# Designing a nanobody against an MPN domain-containing protein

The target is an MPN domain-containing protein from Betaproteobacteria.

Target sequence: MAALHLPARLRDRILTLAQKGYPEEVCGLLLGRQEADTVAVCDLHETRNVHPDRTADRFLIEPQDYLGAERAAVERGLQVVGVWHSHPDHPACPSATDLEFAWPGWSYPIVSVNSGVATELRSWRLDGEVFSEEEMFP

Starting nanobody, numbered sequentially along the chain: QVQLVESGGGLVQAGGSLRLSCVVSGSIGNVIGMGWYRQAPGKQRELVAAIYPVGYIEYVDSVKGRFTISKDNAKKTVYLQMNSLKPEDTADYFCNLREYSGGLEEVWGQGTQVTVSS

Computed backbone of the complex, before any changes:
Amino acid sequence: MAALHLPARLRDRILTLAQKGYPEEVCGLLLGRQEADTVAVCDLHETRNVHPDRTADRFLIEPQDYLGAERAAVERGLQVVGVWHSHPDHPACPSATDLEFAWPGWSYPIVSVNSGVATELRSWRLDGEVFSEEEMFP
Amino acid sequence: QVQLVESGGGLVQAGGSLRLSCVVSGSIGNVIGMGWYRQAPGKQRELVAAIYPVGYIEYVDSVKGRFTISKDNAKKTVYLQMNSLKPEDTADYFCNLREYSGGLEEVWGQGTQVTVSS
């Protein structure tokens, strides 16, 4: 069963970043290891959402930000294992756009930020044609 | 373990179009990039197009605006749509997948021939 190990320090950082970005959708990369069915997050790599269409339910990460994260991860014996993003005033559930651009094996934490307050954090994995919710711990 | 099977190559006149397909079978999980390379006779293999996580896509300059790489997660397939084909696009086209499996590894398909006649 798919699971995400997201240390509380990093979870709290995600919540803080998501609230600071409200009302815009923000995102970041997860650095860590994939250990069987568990994605173990070791660090975050901050990115800027540069999606040109300005909708709150879409994000785009610049190639140099992704490549920088990959380089930083390799130097530490890690890999990019996922991407988190925020949903301003929407549930912590993946959109059709999120599914269209999903990458196999990655974890997708989504944080719902309602009126500037982070209210829900859930995480998702591509499972065939759909996203399936994964357990998040601790 | 991971296997790649290309299809869709053939003979086409200049200005024509082809769509290459690369079906991925085996385990999924640690893939970090997928793409297409080509090798013309007597030349070194060169990148044509690659797709990476977060929507990052690379193209070699000579195909920008003419070729489009895409993926279909449900079919575990990577596509290369090749439009406005030129004789210099003639080559063997190879699907490539990069993954972590105790280290960075690359997997290659057997190739599919594309011939563009003038």
């Amino acid at each position: 069963m798919a699971a995400l190990h997201l240390p509380a320090r990093l979870r709290d950082r995600i919540l803080t970043l998501a609230q600071k970005g409200y009302p815009e959708e923000v995102c970041g990369l997860l650095l860590g290891r994939q250990e069987a069915d568990t994605v173990a997050v070791c660090d975050l790599h901050e990115t800027r959402n540069v999606h040109p269409d300005r909708t709150a339910d879409r994000f785009l990460i610049e190639p140099q930000d992704y490549l920088g994260a990959e380089r930083a991860a390799v130097e530490r014996g890690l890999q990019v294992v996922g991407v988190w993003h925020s949903h301003p005033d929407h549930p912590a559930c993946p959109s059709a756009t999120d599914l269209e651009f999903a990458w196999p094996g990655w974890s997708y934490p989504i944080v719902s930020v309602n009126s500037g307050v982070a209210t829900e954090l859930r995480s998702w994995r591509l499972d065939g044609e759909v996203f399936s919710e994964e357990e998040m711990f601790p | 373990q991971v296997q790649l099977v290309e299809s869709g190559g053939g003979l086409v006149q200049a200005g024509g179009s082809l769509r290459l397909s690369c079906v991925v079978s085996g385990s999924i999980g640690n893939v970090i990039g997928m793409g297409w390379y080509r090798q013309a006779p007597g030349k070194q293999r060169e990148l044509v197009a690659a797709i990476y996580p977060v929507g990052y896509i690379e193209y070699v300059d000579s195909v920008k605006g003419r070729f489009t790489i895409s993926k279909d997660n449900a079919k575990k397939t990577v596509y290369l749509q090749m439009n406005s084909l030129k004789p210099e696009d003639t080559a063997d086209y190879f699907c490539n997948l990069r993954e972590y499996s105790g280290g960075l590894e690359e997997v290659w398909g057997q190739g599919t021939q594309v011939t563009v006649s003038s």

Every structure and every change in binding described here is computed, not measured.

## Trial 1

The first swaps, P53F/V54Q, put an aromatic ring and a polar amide into the binder's CDR2. The starting design has no reliable placement on the target, so what P53 and V54 touch is unknown.

Incorporating P53F/V54Q is predicted to reduce affinity. The variant cannot be placed reliably either, leaving no contacts to explain the loss. The starting design remains the template, the best design so far.

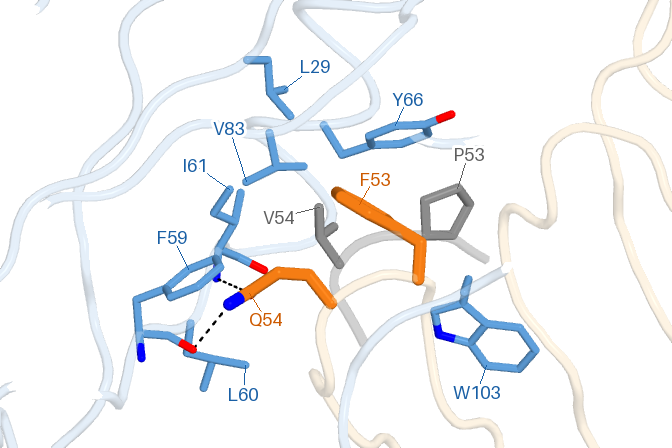
P53F/V54Q near target F59, I61, Y66 and W103, with old side chains gray, new ones orange and target residues blue. In every panel, a dashed line is a polar contact in that particular model; the text goes by what most predictions agree on, which may be fewer bonds.

## Trial 2

I28F/Y52F/V54P/Y100L alters all three binder loops, removing two tyrosine hydroxyls and adding a backbone-restricting proline. The old residues again have no known partners.

The computed verdict is an impaired binder. Its position on the target stays uncertain, so the cause is unclear. The template is unchanged.

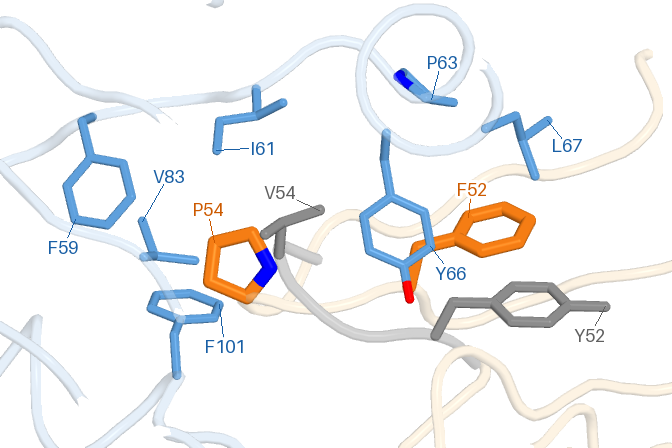
V54P and Y52F, with target residues including I61, P63 and Y66.

## Trial 3

P53F/Y100A enlarges a CDR2 side chain and trims one in CDR3 to a methyl group, both at sites with no established contacts.

This variant is expected to associate less readily than the template and is dropped. No trustworthy complex emerges. Both variants carrying P53F have lost ground, although neither tests it alone.

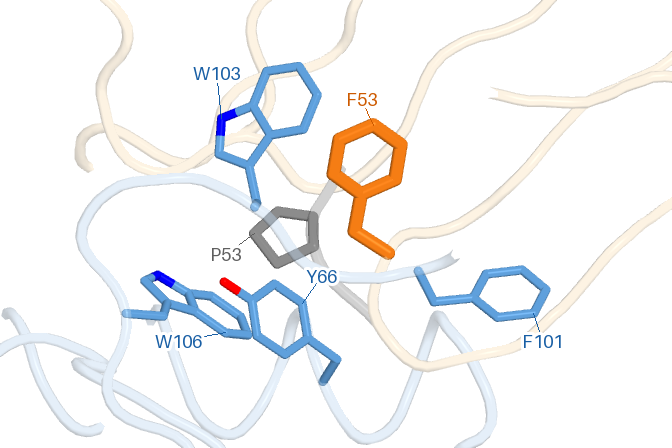
P53F beside target Y66, F101, W103 and W106.

## Trial 4

N30G/E99I removes an amide from CDR1 and a negative charge from CDR3. Neither old residue can be assigned a partner.

Incorporating the pair is predicted to boost affinity, and the variant becomes the template. The binder now has a credible placement, with its G30 grazing target Q79 and its I99 making no lasting contact. Such sparse contacts do not explain the gain, though glycine may let CDR1 adopt a more suitable shape.

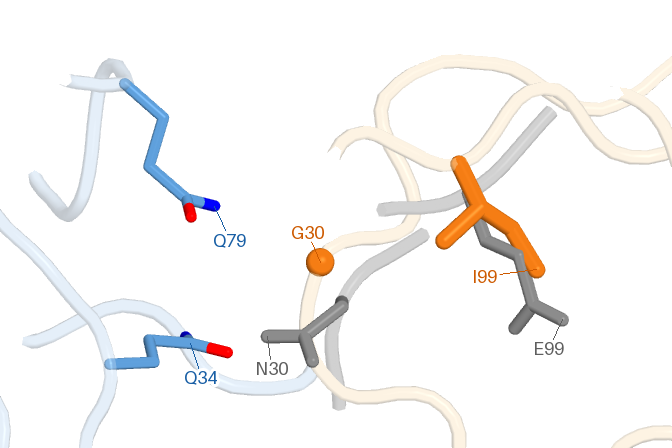
N30G/E99I with target Q34 and Q79.

## Trial 5

The swaps are I28V/P53L/G55H/Y100L. In the template, binder I28 rests on target P104, and binder P53 nestles among target Y66, W103 and W106. Binder G55 skims target F101, while binder Y100 lies against target V74 and Q79.

The modelled verdict is a severely impaired binder, so the template stays. The defined binding position is lost. Proline's compact ring stacks well on aromatic faces and stiffens a loop, so losing it is a plausible cause, though the other swaps may contribute.

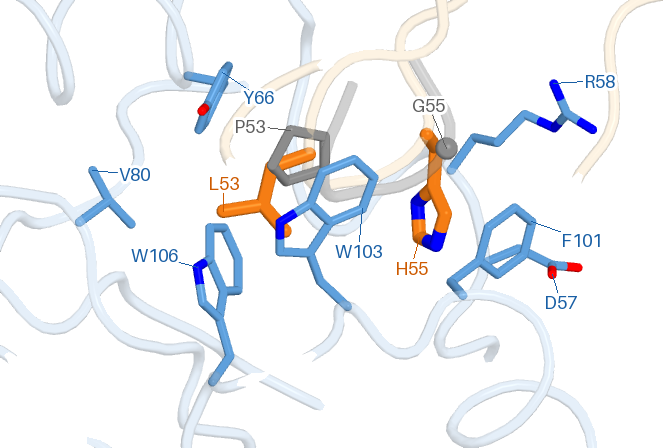
P53L and G55H laid onto the template's pose, near target Y66, F101, W103 and W106.

## Trial 6

Y52W/Y56D replaces two CDR2 tyrosines. Binder Y52 only brushes target W103, while binder Y56 leans on target P63.

The variant is predicted to associate less readily than the template and is set aside. It has no dependable placement. A short, charged aspartate probably covers target P63 poorly, and tryptophan may be too bulky at binder position 52.

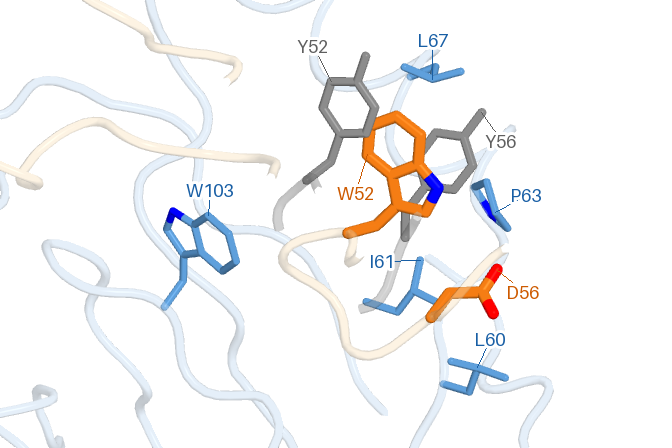
Y52W/Y56D with target residues including P63, L67 and W103.

## Trial 7

I51R/Y100K introduces two positive charges. Binder I51 lightly touches target W103, and binder Y100 meets target V74 and Q79.

Incorporating these swaps is expected to reduce affinity, and the template holds. The complex is too uncertain to give new contacts. Position 51 usually points into a nanobody's core, so arginine there might disturb the base of CDR2.

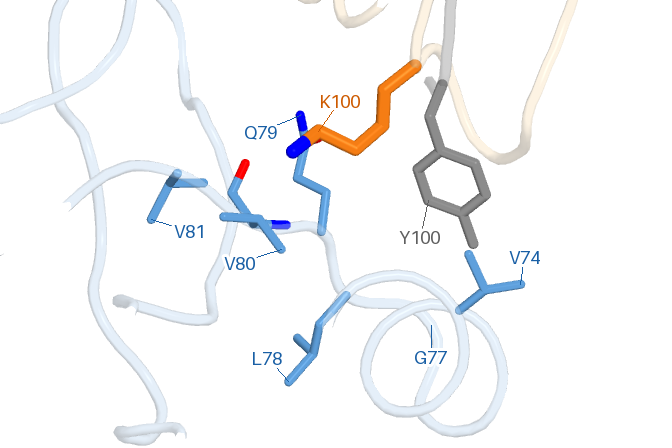
Y100K laid onto the template's pose, near target V74, Q79 and V80.

## Trial 8

Y52F/P53Q removes the hydroxyl from binder Y52, at the edge of target W103, and puts glutamine where proline meets target Y66, W103 and W106.

The predicted verdict is a greatly impaired binder, which is discarded. As in trial 5, replacing P53 accompanies a large loss and leaves no convincing placement. That pattern suggests the aromatic cluster prefers proline, although Y52F is not ruled out.

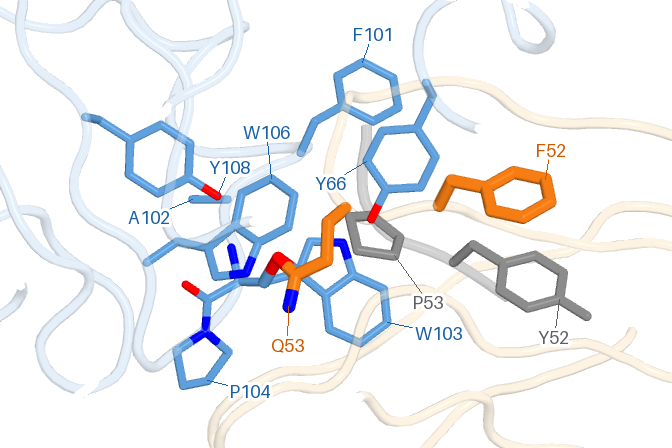
Y52F/P53Q among target residues including Y66, W103 and W106.

## Trial 9

G29E/Y100R adds an acid to CDR1 and a base to CDR3. Binder G29 has no regular partner, while binder Y100 sits against target V74 and Q79.

This variant is modelled to associate about as readily as the template, which is retained. Binder E29 finds no steady contact, but binder R100 forms a salt bridge with target E70 and still meets target Q79. Binder Y52 and Y56 gain packing against target P63 and E62, respectively.

The new interactions may merely offset the lost contact with target V74 and the cost of stripping water from charged groups. Tolerance of arginine here also hints that I51R was the greater problem in trial 7.

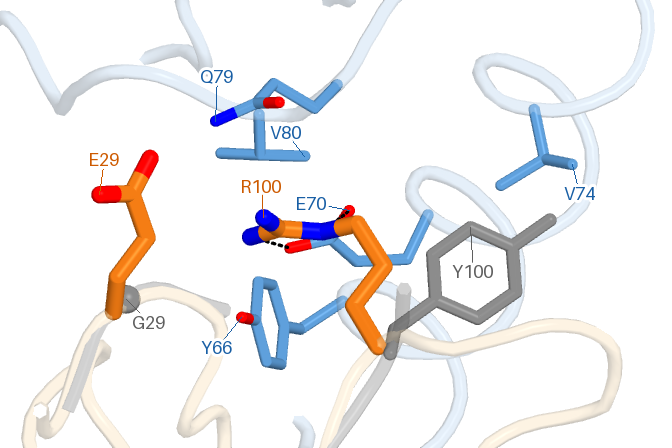
G29E/Y100R with the template laid onto the new pose, near target E70, V74 and Q79.

## Trial 10

The swaps are I32F/G33R/Y56F/I99R. Binder I32 grazes target Y66, E70 and W103, and binder G33 just reaches that same tryptophan. Binder Y56 rests on target P63, while binder I99 has no stable partner.

Incorporating all four is predicted to boost affinity, giving a new template. Binder F32 and R33 keep the same faint contacts, and R99 remains unengaged. Binder F56 now covers target L67 as well as P63, and binder Y52 settles against target Y66. Phenylalanine may suit this nonpolar helix surface better than tyrosine, but its share of the gain cannot be separated.

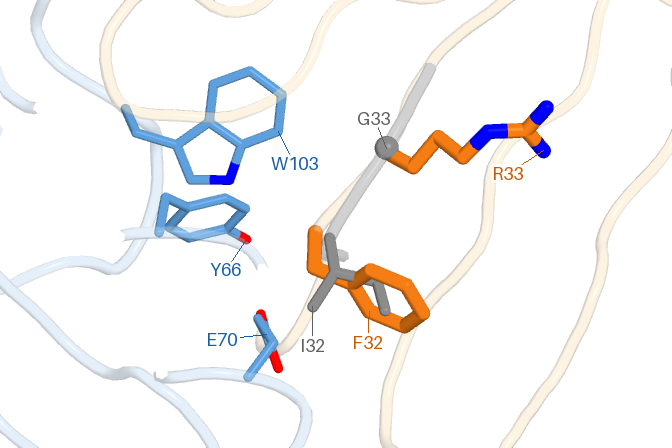
I32F and G33R with target Y66, E70 and W103.

## Trial 11

Next comes G29R/V31I/Y52I/V54L. Binder G29 has no persistent contact, and binder V31 makes a backbone hydrogen bond to target W103. Binder Y52 lies on target Y66, and binder V54 sits among target I61, Y66 and W106.

The computed verdict is an improved binder, and all four swaps enter the template. Binder R29 lies along target Q34 and A36, hydrogen bonds to the A36 backbone and forms a salt bridge with target D37. Binder I31, I52 and L54 preserve their predecessors' contacts, while binder I51 and F56 gain packing on target W103 and Y66, respectively.

Arginine's reach and charge may secure a target loop that glutamate did not engage in trial 9, and leucine may fill the hydrophobic patch better than valine. Neither effect is isolated.

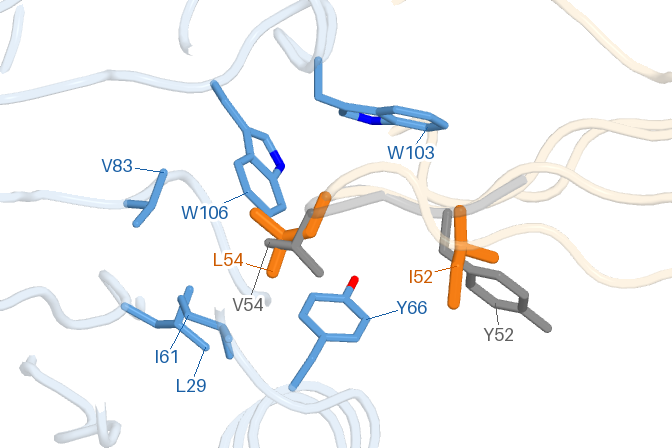
V54L and Y52I with target residues including I61, Y66, W103 and W106.

## Trial 12

I31L/I51Y/L54F/F56I reshapes four hydrophobic side chains. Binder I31 bonds through its backbone to target W103, which binder I51 also presses against. Binder L54 contacts target I61, Y66 and W106, and binder F56 covers target P63 and Y66.

The variant is expected to associate far less readily than the template and is rejected. It no longer adopts a clear binding position. Hydrophobicity alone appears insufficient: rings at binder positions 51 and 54 may crowd their surroundings, while isoleucine at 56 lacks a broad, flat face.

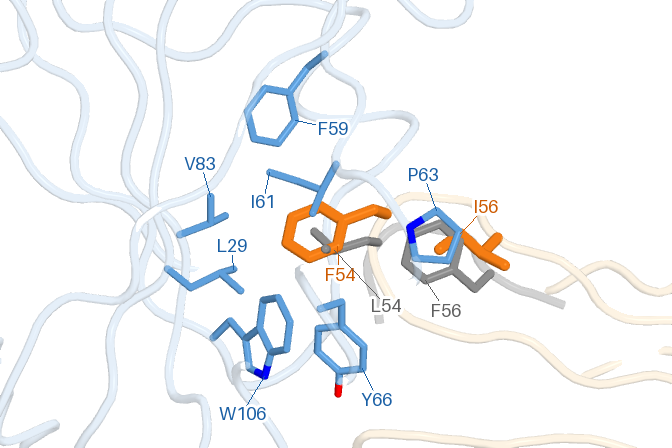
L54F and F56I near target I61, P63, Y66 and W106.

## Trial 13

I57T/L104E makes one CDR2 residue and one CDR3 residue more polar. Neither old side chain touches the target consistently.

Incorporating I57T/L104E is predicted to raise affinity, and the template takes both swaps. Neither new residue gains a steady contact, and binder I51 loses its packing against target W103, so the contacts do not explain the improvement. Polar groups may simply suit these positions if they face water.

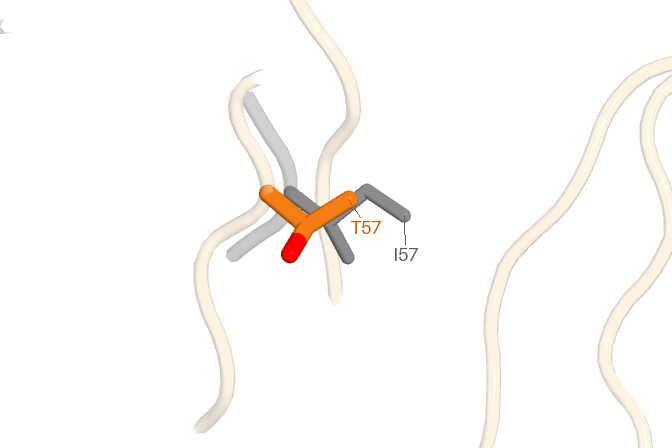
I57T, with no target residue close enough to be drawn.

## Trial 14

In I28V/I31V/M34I/I52S, each side chain becomes shorter. Binder I28 meets target P104, and binder I52 meets target Y66. Target W103 takes a backbone hydrogen bond from binder I31 and packing from binder M34.

The modelled verdict is a much weaker binder, and the template stands. Binder V28 still reaches target P104, but binder V31 rests on target W103 without the hydrogen bond. Binder I34 and S52 only skim target W103 and Y66, respectively. In the binder's framework, K71 loses its hydrogen bond to the target A102 backbone, and N73 moves from target L126 to A102, W103 and P104.

Valine at position 31 supported the hydrogen bond in earlier templates, so it is unlikely to be solely responsible. Looser packing at 34 and 52 may let the binder slip.

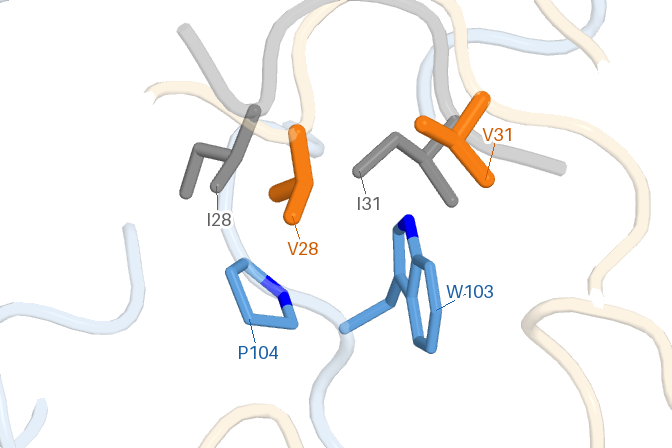
I28V and I31V beside target W103 and P104.

## Trial 15

S101A/E106D makes two conservative swaps in the binder's CDR3, at residues with no sustained target contact.

This variant is predicted to associate about as readily as the template and is not carried forward. The new residues also stay unengaged, which probably explains the indifference. Binder M34 picks up a contact with target P104, without evident benefit.

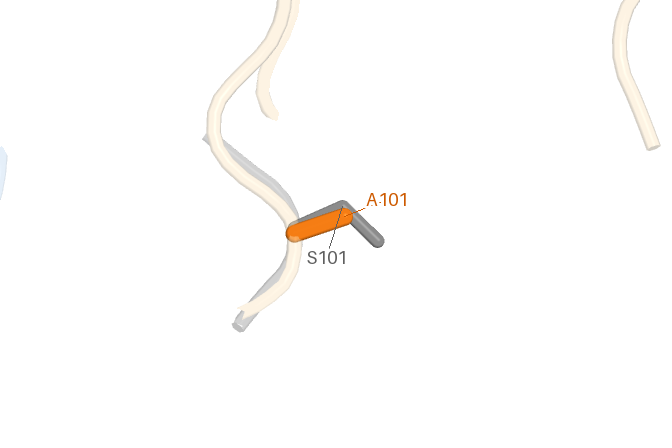
S101A, with no target residue near enough to be shown.

## Trial 16

The swaps are F32K/L54M/G55W/F56A. Binder F32 brushes target E70 and W103, and binder G55 grazes target F101. Binder L54 fits against target I61, Y66 and W106, while binder F56 spans target E62, P63 and Y66.

Incorporating this set is predicted to reduce affinity sharply, and the template is kept. No reliable complex remains. Alanine probably gives up the ring's broad packing, and tryptophan may not fit a turn built around glycine, though any of the four swaps could contribute.

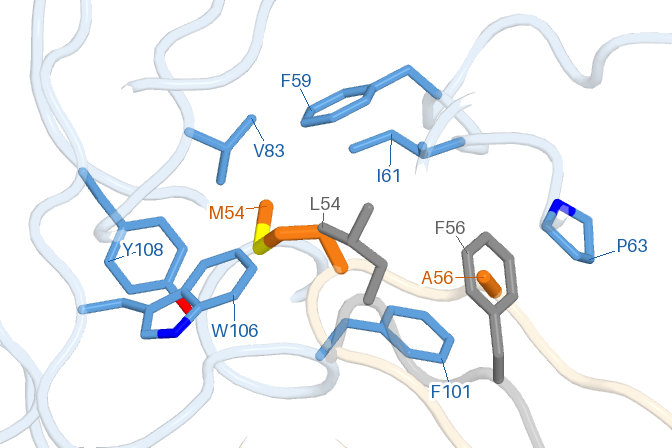
L54M and F56A with target residues including I61, P63 and W106.

## What the target wants from a binder

The best design is the template from trial 13, which accumulates the swaps of trials 4, 10, 11 and 13. It is predicted to bind far better than the starting nanobody, with moderate confidence in its modelled interface.

Final sequence: QVQLVESGGGLVQAGGSLRLSCVVSGSIRGIFRMGWYRQAPGKQRELVAAIIPLGFTEYVDSVKGRFTISKDNAKKTVYLQMNSLKPEDTADYFCNLRRYSGGEEEVWGQGTQVTVSS

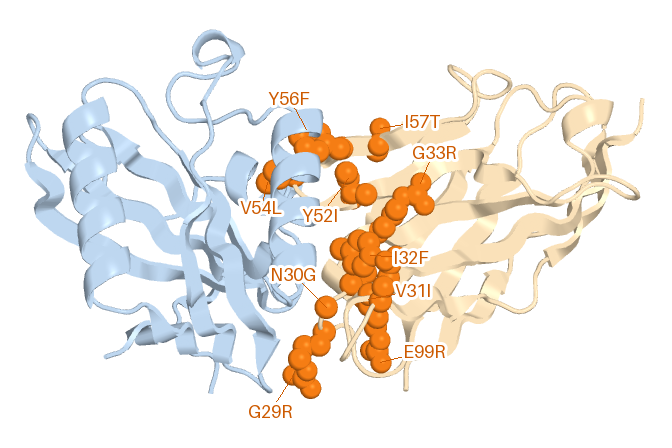
The whole final complex, with the target pale blue, the binder pale orange and side chains that differ from the start as orange spheres.

The predictions favor a closely fitted, nonpolar CDR2 against the target's aromatic cluster of Y66, W103 and W106. Binder P53 meets all three rings. Beside it, medium aliphatic side chains fare best, with binder I52 on target Y66 and binder L54 on target I61, Y66 and W106. Phenylalanine at binder position 56 covers target E62, P63 and Y66.

In CDR1, they favor hydrophobic packing by I28 on target P104 and M34 on target W103, plus the backbone hydrogen bond from I31 to that tryptophan. Binder R29 and G30 extend the interface to target Q34 and A36, although the salt bridge to target D37 is not seen in the final model. The framework contributes too: K71 and N73 hydrogen bond to the target A102 backbone, and A74 rests on target G128 and E129. CDR3 supplies only Y100 against target Q79, and arginine appears tolerated in its place.

The predictions disfavor variants that replace binder P53, put charge or a ring at 51, add bulk at 55, remove the ring at 56, or shorten 34 and 52 together. Because every trial combines swaps, these preferences remain inferences. They point toward preserving the fit around target Y66 and W103 and seeking polar contacts at its rim.